# Antibody side-chain swaps against a DUF2188 domain-containing protein

The target is a DUF2188 domain-containing protein.

Target sequence: MKEFSVVPNKDSSAWMVKVEDVSPVHSYNNKMEAIEKAKELAKEDQPSKISLYDGNHELEEVITV

Starting antibody Fv, numbered sequentially along each chain: VH: DVQLQESGPGLVKPSQSLSLTCSVTGYSITSFYYWSWIRQFPGNKLEWMGYISYSGSTYFNPSLKSRFSITRDTSKNQFFLKLNSVTTEDTATYYCTRSTKDFLFFSFWGQGTSVTVSS VL: DIQLTQTTSSLSASLGDRVTISCRASQDIDDDLNWYQQKPDGTVKLLIYYADKLRSGVPSRFTASGSGRDYSLAISNLEQEDIATYFCQQSESYPLTFGGGTKLEIK

The two are predicted to dock like this:
Amino acid sequence: MKEFSVVPNKDSSAWMVKVEDVSPVHSYNNKMEAIEKAKELAKEDQPSKISLYDGNHELEEVITV
Amino acid sequence: DVQLQESGPGLVKPSQSLSLTCSVTGYSITSFYYWSWIRQFPGNKLEWMGYISYSGSTYFNPSLKSRFSITRDTSKNQFFLKLNSVTTEDTATYYCTRSTKDFLFFSFWGQGTSVTVSS
Amino acid sequence: DIQLTQTTSSLSASLGDRVTISCRASQDIDDDLNWYQQKPDGTVKLLIYYADKLRSGVPSRFTASGSGRDYSLAISNLEQEDIATYFCQQSESYPLTFGGGTKLEIK
Repeated sequence: MKEFSVVPNKDSSAWMVKVEDVSPVHSYNNKMEAIEKAKELAKEDQPSKISLYDGNHELEEVITV
Repeated sequence: DVQLQESGPGLVKPSQSLSLTCSVTGYSITSFYYWSWIRQFPGNKLEWMGYISYSGSTYFNPSLKSRFSITRDTSKNQFFLKLNSVTTEDTATYYCTRSTKDFLFFSFWGQGTSVTVSS
Repeated sequence: DIQLTQTTSSLSASLGDRVTISCRASQDIDDDLNWYQQKPDGTVKLLIYYADKLRSGVPSRFTASGSGRDYSLAISNLEQEDIATYFCQQSESYPLTFGGGTKLEIK
């Protein structure tokens, strides 16, 4: 199962889309843009999971695609 | 509410194997997180021992070499520590806890269980 | 392995005081440093993550700072409940490692 993460930087000023344990592939100033990109990538590489973090670096949600 | 609780024997003889259980309630160990064992020696020194991930992958502190393993029973929502060939130097309080892959801090800890290795 | 040194192993202070606990890493850890409180009964609680981020539910009299190799935890307006041992922990690289702890006592 392929794993994606939407992860804030320290200040929550940028949001990265990470794929497995690889360095961040995409960075966005807007959390929703990062989520949409993660969903796009996950849809093309099923089955997969997307882990969403909140601005306090806590796990908010895990989406199965 | 997420809770972790350690259990197992408090006394183990040298050269035998130590086995401990972490029972997790309020969250499935297969959903997310890295599930870790940390021990505290007399004198307060803490050592991270290793994890088993939500997917079943493991990674262990090299200091434990091949003596240490972590397994799980997903139907009971439990994960286990096994430490072979124990010596008195393995006397410690053992904690189970969890972190995420992306942020390696430990937000929930069990109460700890004391283990003495003695003849 | 990254070593963390808490040079002060024991600290004694009065109620209402401000104390500072130091942690020095053997190399730059890029703010990947966390602080824990261990009460006398053995219970452990995360206070600070990412060098200076206060965990939700932790009193604001706990603050932290630092960068590179040098980090500190400050506790202001000390209360009886702050009797504990405080540990730093680095999350920059495996194996994850802890400082030796600083025991805080109220005199």

All structures and binding changes described here are a computational model's predictions, not measurements.

## 1. Heavy-chain F105R

The F105R swap in CDR-H3 is predicted to bind more weakly than the starting design. Phe105 only grazes target His57 and Glu58. Arginine could in principle pair with the glutamate, but the model cannot place this variant reliably, so its contacts are unknown.

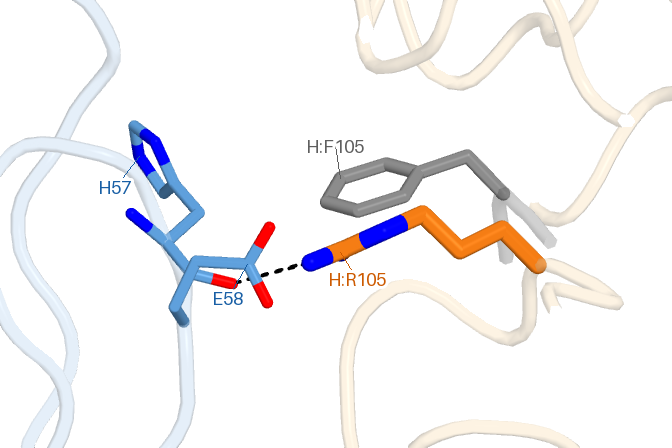
Heavy-chain F105R beside target His57 and Glu58, with the old side chain in gray, the new one in orange and target residues in blue. Each close-up shows one of several predicted models, with close polar atoms joined by dashes; a bond that most other predictions lack is treated as absent in the text.

## 2. Heavy-chain Y33R

With Y33R in CDR-H1, predicted affinity decreases. Tyr33 packs against target Leu59, whereas the arginine variant has no dependable pose. A flexible, charged side chain is probably a poor replacement for a ring lying against a hydrocarbon surface.

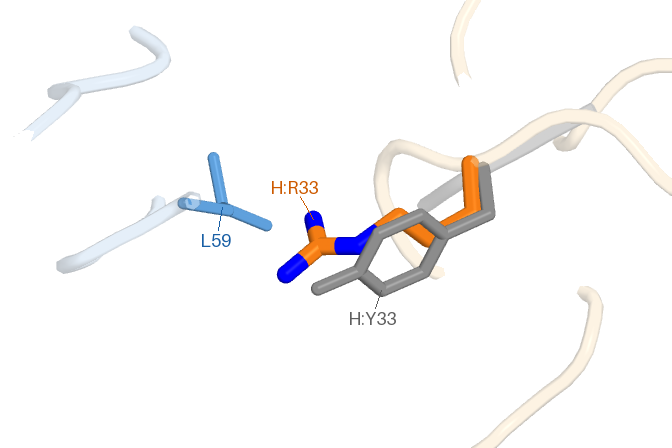
Heavy-chain Y33R, laid onto the earlier design's pose, with target Leu59.

## 3. Heavy-chain Y33L

Y33L scores below the running best, which is still the starting design. Leucine offers target Leu59 a nonpolar partner, yet the binding geometry is again uncertain. Taken with step 2, this suggests that the size or flat shape of tyrosine matters beyond simple hydrophobicity.

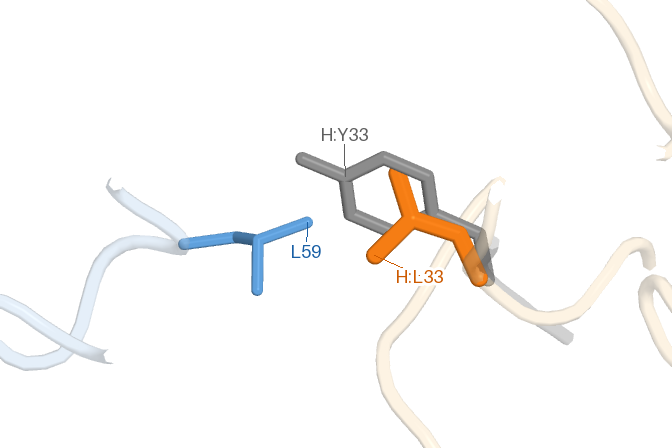
Heavy-chain Y33L, superposed on the earlier design's pose, with target Leu59.

## 4. Heavy-chain K101W

Predicted affinity decreases with K101W in CDR-H3. Lys101 forms a salt bridge with target Asp21, which a neutral tryptophan cannot reproduce. No trustworthy pose emerges, and either the lost charge or the added bulk could be responsible.

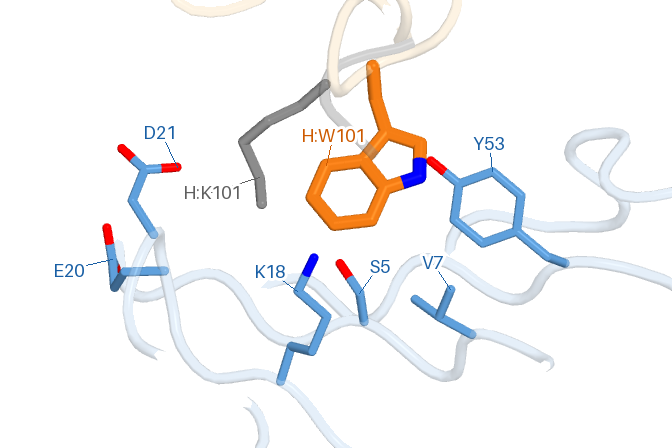
Heavy-chain K101W, laid onto the earlier design's pose, with target Ser5, Val7, Lys18, Glu20, Asp21 and Tyr53.

## 5. Heavy-chain D102L

The CDR-H3 variant D102L is predicted to bind more weakly. Asp102 hydrogen-bonds to target Ser5 and Tyr53, packs against Val7 and Tyr53, and forms a salt bridge with Lys18. Leucine is roughly similar in shape but can make none of those polar side-chain interactions, which may explain why the model finds no convincing placement.

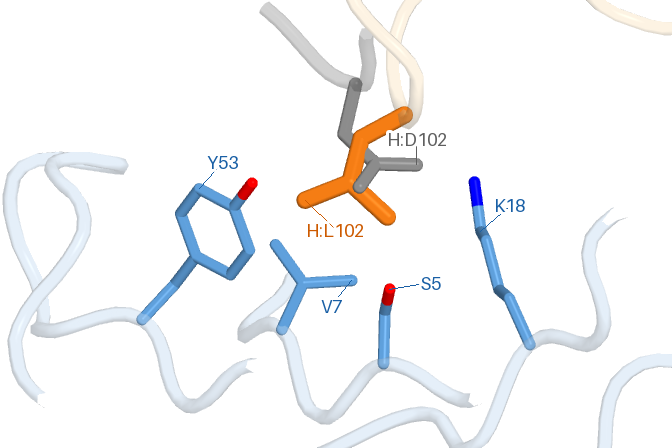
Heavy-chain D102L with target Ser5, Val7, Lys18 and Tyr53.

## 6. Heavy-chain Y27R

Y27R in CDR-H1 scores below the running best. Tyr27 makes only glancing contact with target Leu59, and the variant's pose is unresolved. So small a contact hardly explains the result, though the ring may help support its own loop.

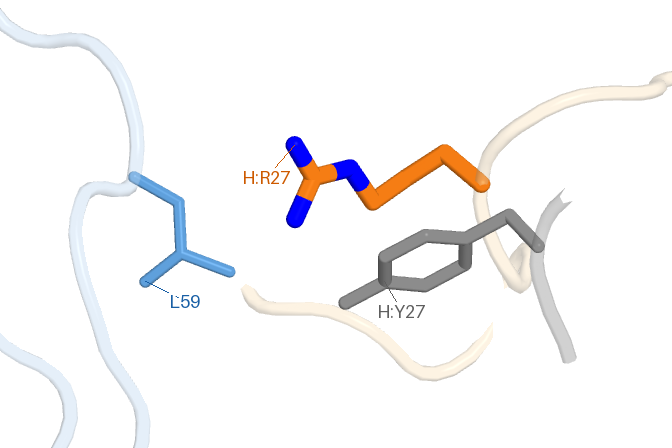
Heavy-chain Y27R with target Leu59.

## 7. Heavy-chain S31R

S31R in CDR-H1 leaves predicted affinity about the same, and Ser31 stays. Both serine and arginine merely brush target Lys49. The longer, positive side chain finds no new partner and carries no evident penalty, as might be expected at the rim of an interface.

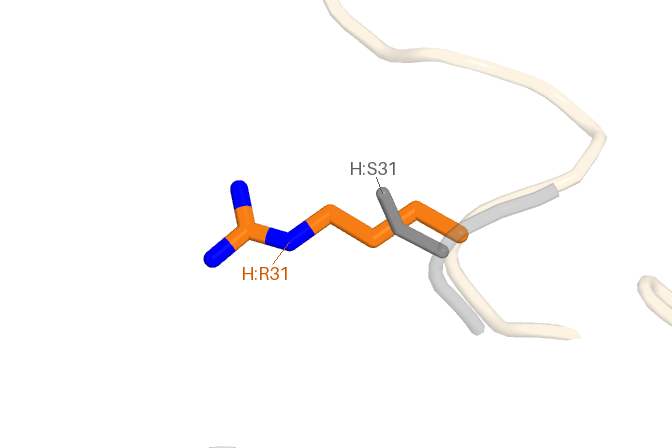
Heavy-chain S31R, with no target residue near enough to be drawn.

## 8. Heavy-chain T30W

The neighboring CDR-H1 swap T30W scores about level with the running best and is not retained. Thr30 has a marginal contact with target Lys49, while tryptophan makes no consistent contact with the target. A large ring seems to offer little where it has no surface to cover.

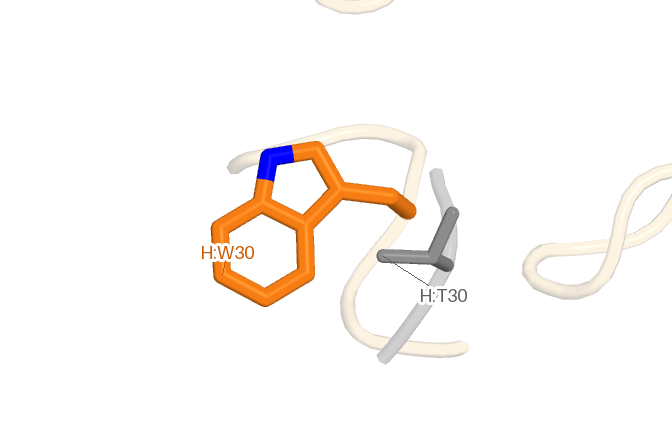
Heavy-chain T30W, with no target residue within drawing range.

## 9. Heavy-chain F103Y

F103Y in CDR-H3 is predicted to bind more weakly. Phe103 packs against target Val7, Tyr53 and His57, but the tyrosine variant cannot be positioned with confidence. The only addition is a hydroxyl, so the site may lack either room for it or a hydrogen-bond partner to offset its burial.

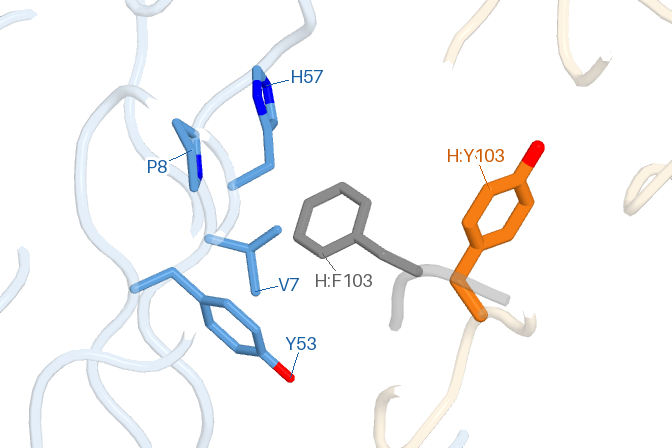
Heavy-chain F103Y, laid onto the earlier design's pose, with target Val7, Pro8, Tyr53 and His57.

## 10. Heavy-chain K101H

With K101H, predicted affinity decreases. Histidine is shorter than lysine and mostly neutral, making it an unlikely substitute in the salt bridge to target Asp21, and the pose is uncertain. Together with step 4, this points to a preference for a long, flexible, positive side chain over a ring.

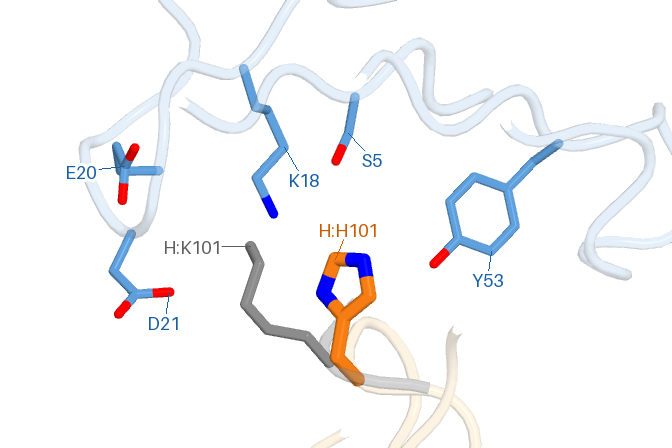
Heavy-chain K101H, superposed on the earlier design's pose, with target Ser5, Lys18, Glu20, Asp21 and Tyr53.

## 11. Heavy-chain F32L

F32L in CDR-H1 scores below the running best. Phe32 rests against target Ser51, Leu59 and Val62, while the leucine variant yields no reliable arrangement. Leucine keeps the nonpolar character and much of the bulk, but its branched shape may fit this space less well.

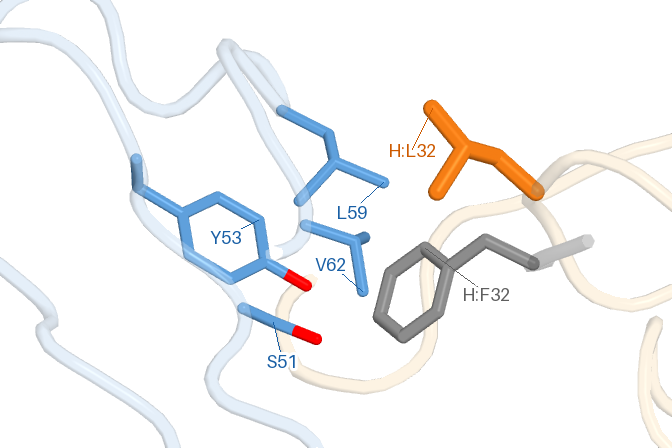
Heavy-chain F32L with target Ser51, Tyr53, Leu59 and Val62.

## 12. Light-chain K53T

Predicted affinity decreases for K53T in CDR-L2. Light-chain Lys53 packs against target Lys10 and hydrogen-bonds to its backbone. Threonine is probably too short to do the same, although the model gives no firm pose in which to check.

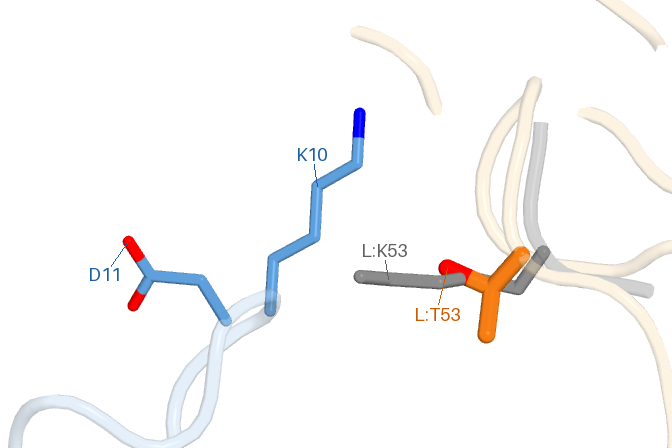
Light-chain K53T with target Lys10 and Asp11.

## 13. Light-chain R55K

R55K in CDR-L2 makes no appreciable difference to predicted affinity, so Arg55 remains. Arginine and lysine each form a salt bridge with target Glu58. A positive charge within reach appears to be sufficient, whichever group supplies it.

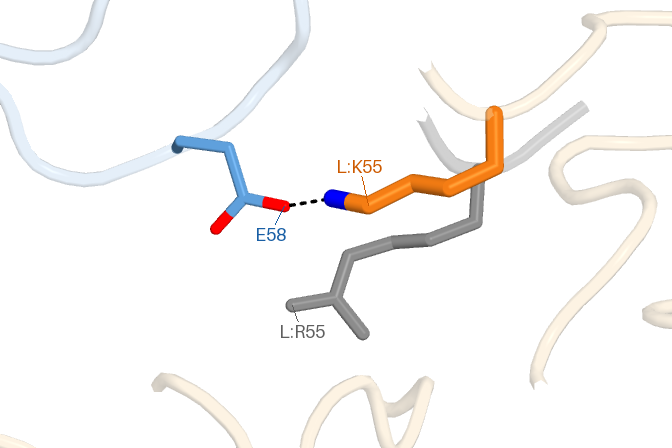
Light-chain R55K with target Glu58.

## 14. Heavy-chain F32G

F32G is predicted to bind more tightly and becomes the running best. The packing of Phe32 against target Ser51, Leu59 and Val62 gives way to faint contact between glycine and the last two.

The gains lie elsewhere in the heavy chain. In CDR-H2, Tyr54 trades packing against target Glu3 for packing against Lys49, and Ser55 gains a hydrogen bond to Glu3. Heavy-chain Asp102 adds a backbone hydrogen bond with target Tyr53. Removing the side chain, or freeing the backbone, plausibly lets the loops settle differently against the target's strands. Leucine in step 11 would have given up the ring without providing that room or flexibility.

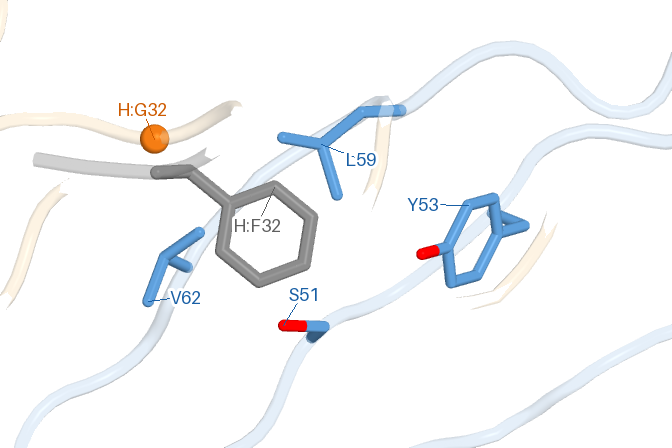
Heavy-chain F32G with target Ser51, Tyr53, Leu59 and Val62.

## 15. Heavy-chain F105R

Made on the Gly32 background, F105R scores below the running best. Where Phe105 only skims target His57 and Glu58, arginine hydrogen-bonds to the His57 backbone and forms a salt bridge with Glu58. Heavy-chain Tyr34 and Ser53 also gain hydrogen bonds to target Glu3, and heavy-chain Tyr54 packs against it.

In exchange, that tyrosine loses its hydrogen bond to Glu3. The bonds from heavy-chain Lys101 to target Ser5 and from light-chain Lys53 to the target Lys10 backbone also disappear. An attractive local charge pair apparently fails to make up for the missing ring and the rearrangement around it.

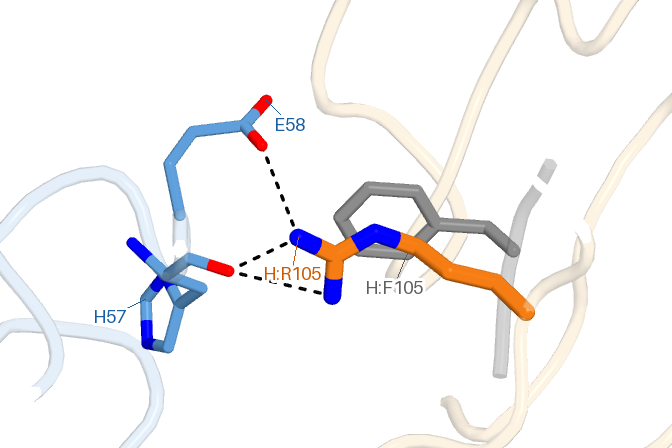
Heavy-chain F105R with target His57 and Glu58.

## 16. Heavy-chain F105A

With F105A, predicted affinity decreases sharply. The light contact of Phe105 with target His57 and Glu58 is too slight to account for this, and the alanine variant has no credible pose. Since both a long charged side chain and a small nonpolar one fare worse, the ring may help shape CDR-H3 or seat it against the light chain.

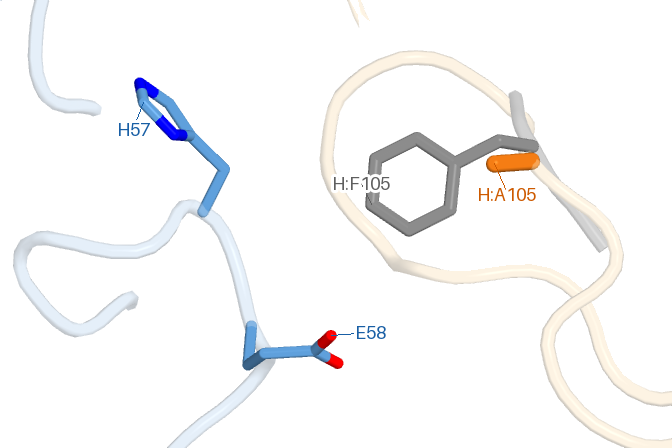
Heavy-chain F105A, laid onto the earlier design's pose, with target His57 and Glu58.

## 17. Heavy-chain T100S

T100S in CDR-H3, added to the Gly32 design, is predicted to bind much more tightly and becomes the running best. Threonine and serine both pack against target Tyr53, so the contacts at this position do not explain the size of the gain.

Serine keeps the hydroxyl and drops a methyl group, which may let the loop sit closer. Consistent with that, the resulting model has heavy-chain Lys101 making a backbone hydrogen bond with target Tyr53, and heavy-chain Phe105 packing against target His57 and Glu58.

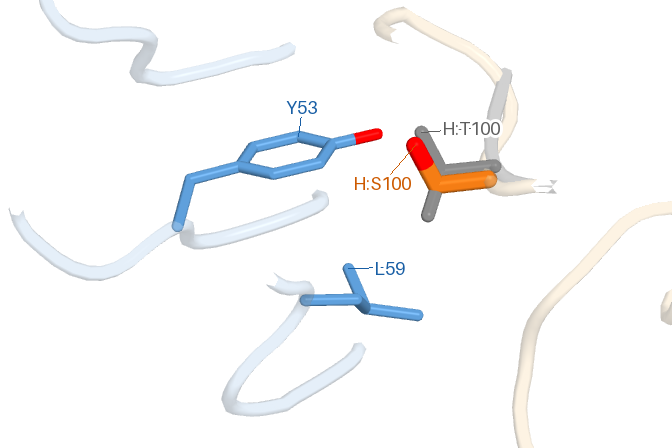
Heavy-chain T100S with target Tyr53 and Leu59.

## The best design

The best design carries heavy-chain F32G and T100S, with the light chain unchanged. It is predicted to bind much more tightly than the starting design, and confidence in its modelled interface is moderate.

Final sequence: VH: DVQLQESGPGLVKPSQSLSLTCSVTGYSITSGYYWSWIRQFPGNKLEWMGYISYSGSTYFNPSLKSRFSITRDTSKNQFFLKLNSVTTEDTATYYCTRSSKDFLFFSFWGQGTSVTVSS VL: DIQLTQTTSSLSASLGDRVTISCRASQDIDDDLNWYQQKPDGTVKLLIYYADKLRSGVPSRFTASGSGRDYSLAISNLEQEDIATYFCQQSESYPLTFGGGTKLEIK

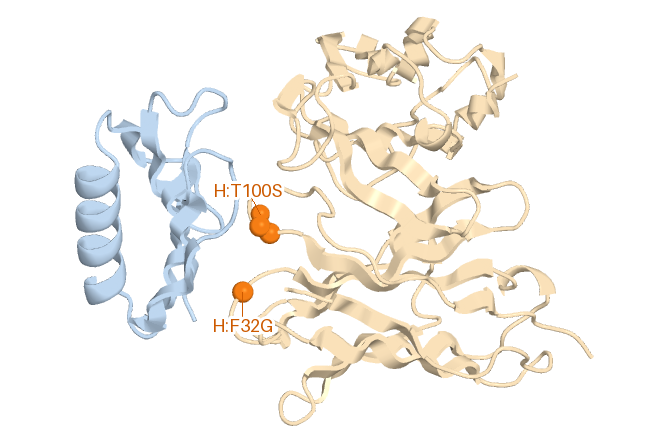
The whole final complex, with the target in pale blue, the antibody in pale orange and the side chains that differ from the start as orange spheres.

## What the target wants from a binder

The predictions favor an interface centered on CDR-H3 and the target strands bearing Ser5, Val7 and Tyr53. In the heavy chain, this means a small serine at 100, lysine at 101 to hydrogen-bond with target Ser5, and aspartate at 102 to engage target Ser5, Tyr53 and Lys18. Phenylalanine is preferred at 103, against target Val7, Pro8, Tyr53 and His57, and at 105, against His57 and Glu58.

Nearby, the model favors heavy-chain Gly32, with Tyr33 on target Leu59 and Tyr27 left in place. Heavy-chain Tyr54 and Ser55 supply hydrogen bonds to target Glu3.

The light chain holds the target's loops. Its Asp31 and Asp52 pair with target Lys10, its Tyr49 and Tyr50 pack against target His57, and its Lys53 reaches the target Lys10 backbone. Of these, only Lys53 is tested by a swap. Arginine and lysine score alike at light-chain 55, although the salt bridge to target Glu58 is not among the final model's contacts.

The predictions argue against rings at heavy-chain 101, leucine at 32 or 102, an added hydroxyl at 103, and replacing the aromatics at 27, 33 or 105. They also disfavor shortening light-chain Lys53. Extra bulk at heavy-chain 30 or 31 brings no computed benefit, and both predicted gains come from making a side chain smaller.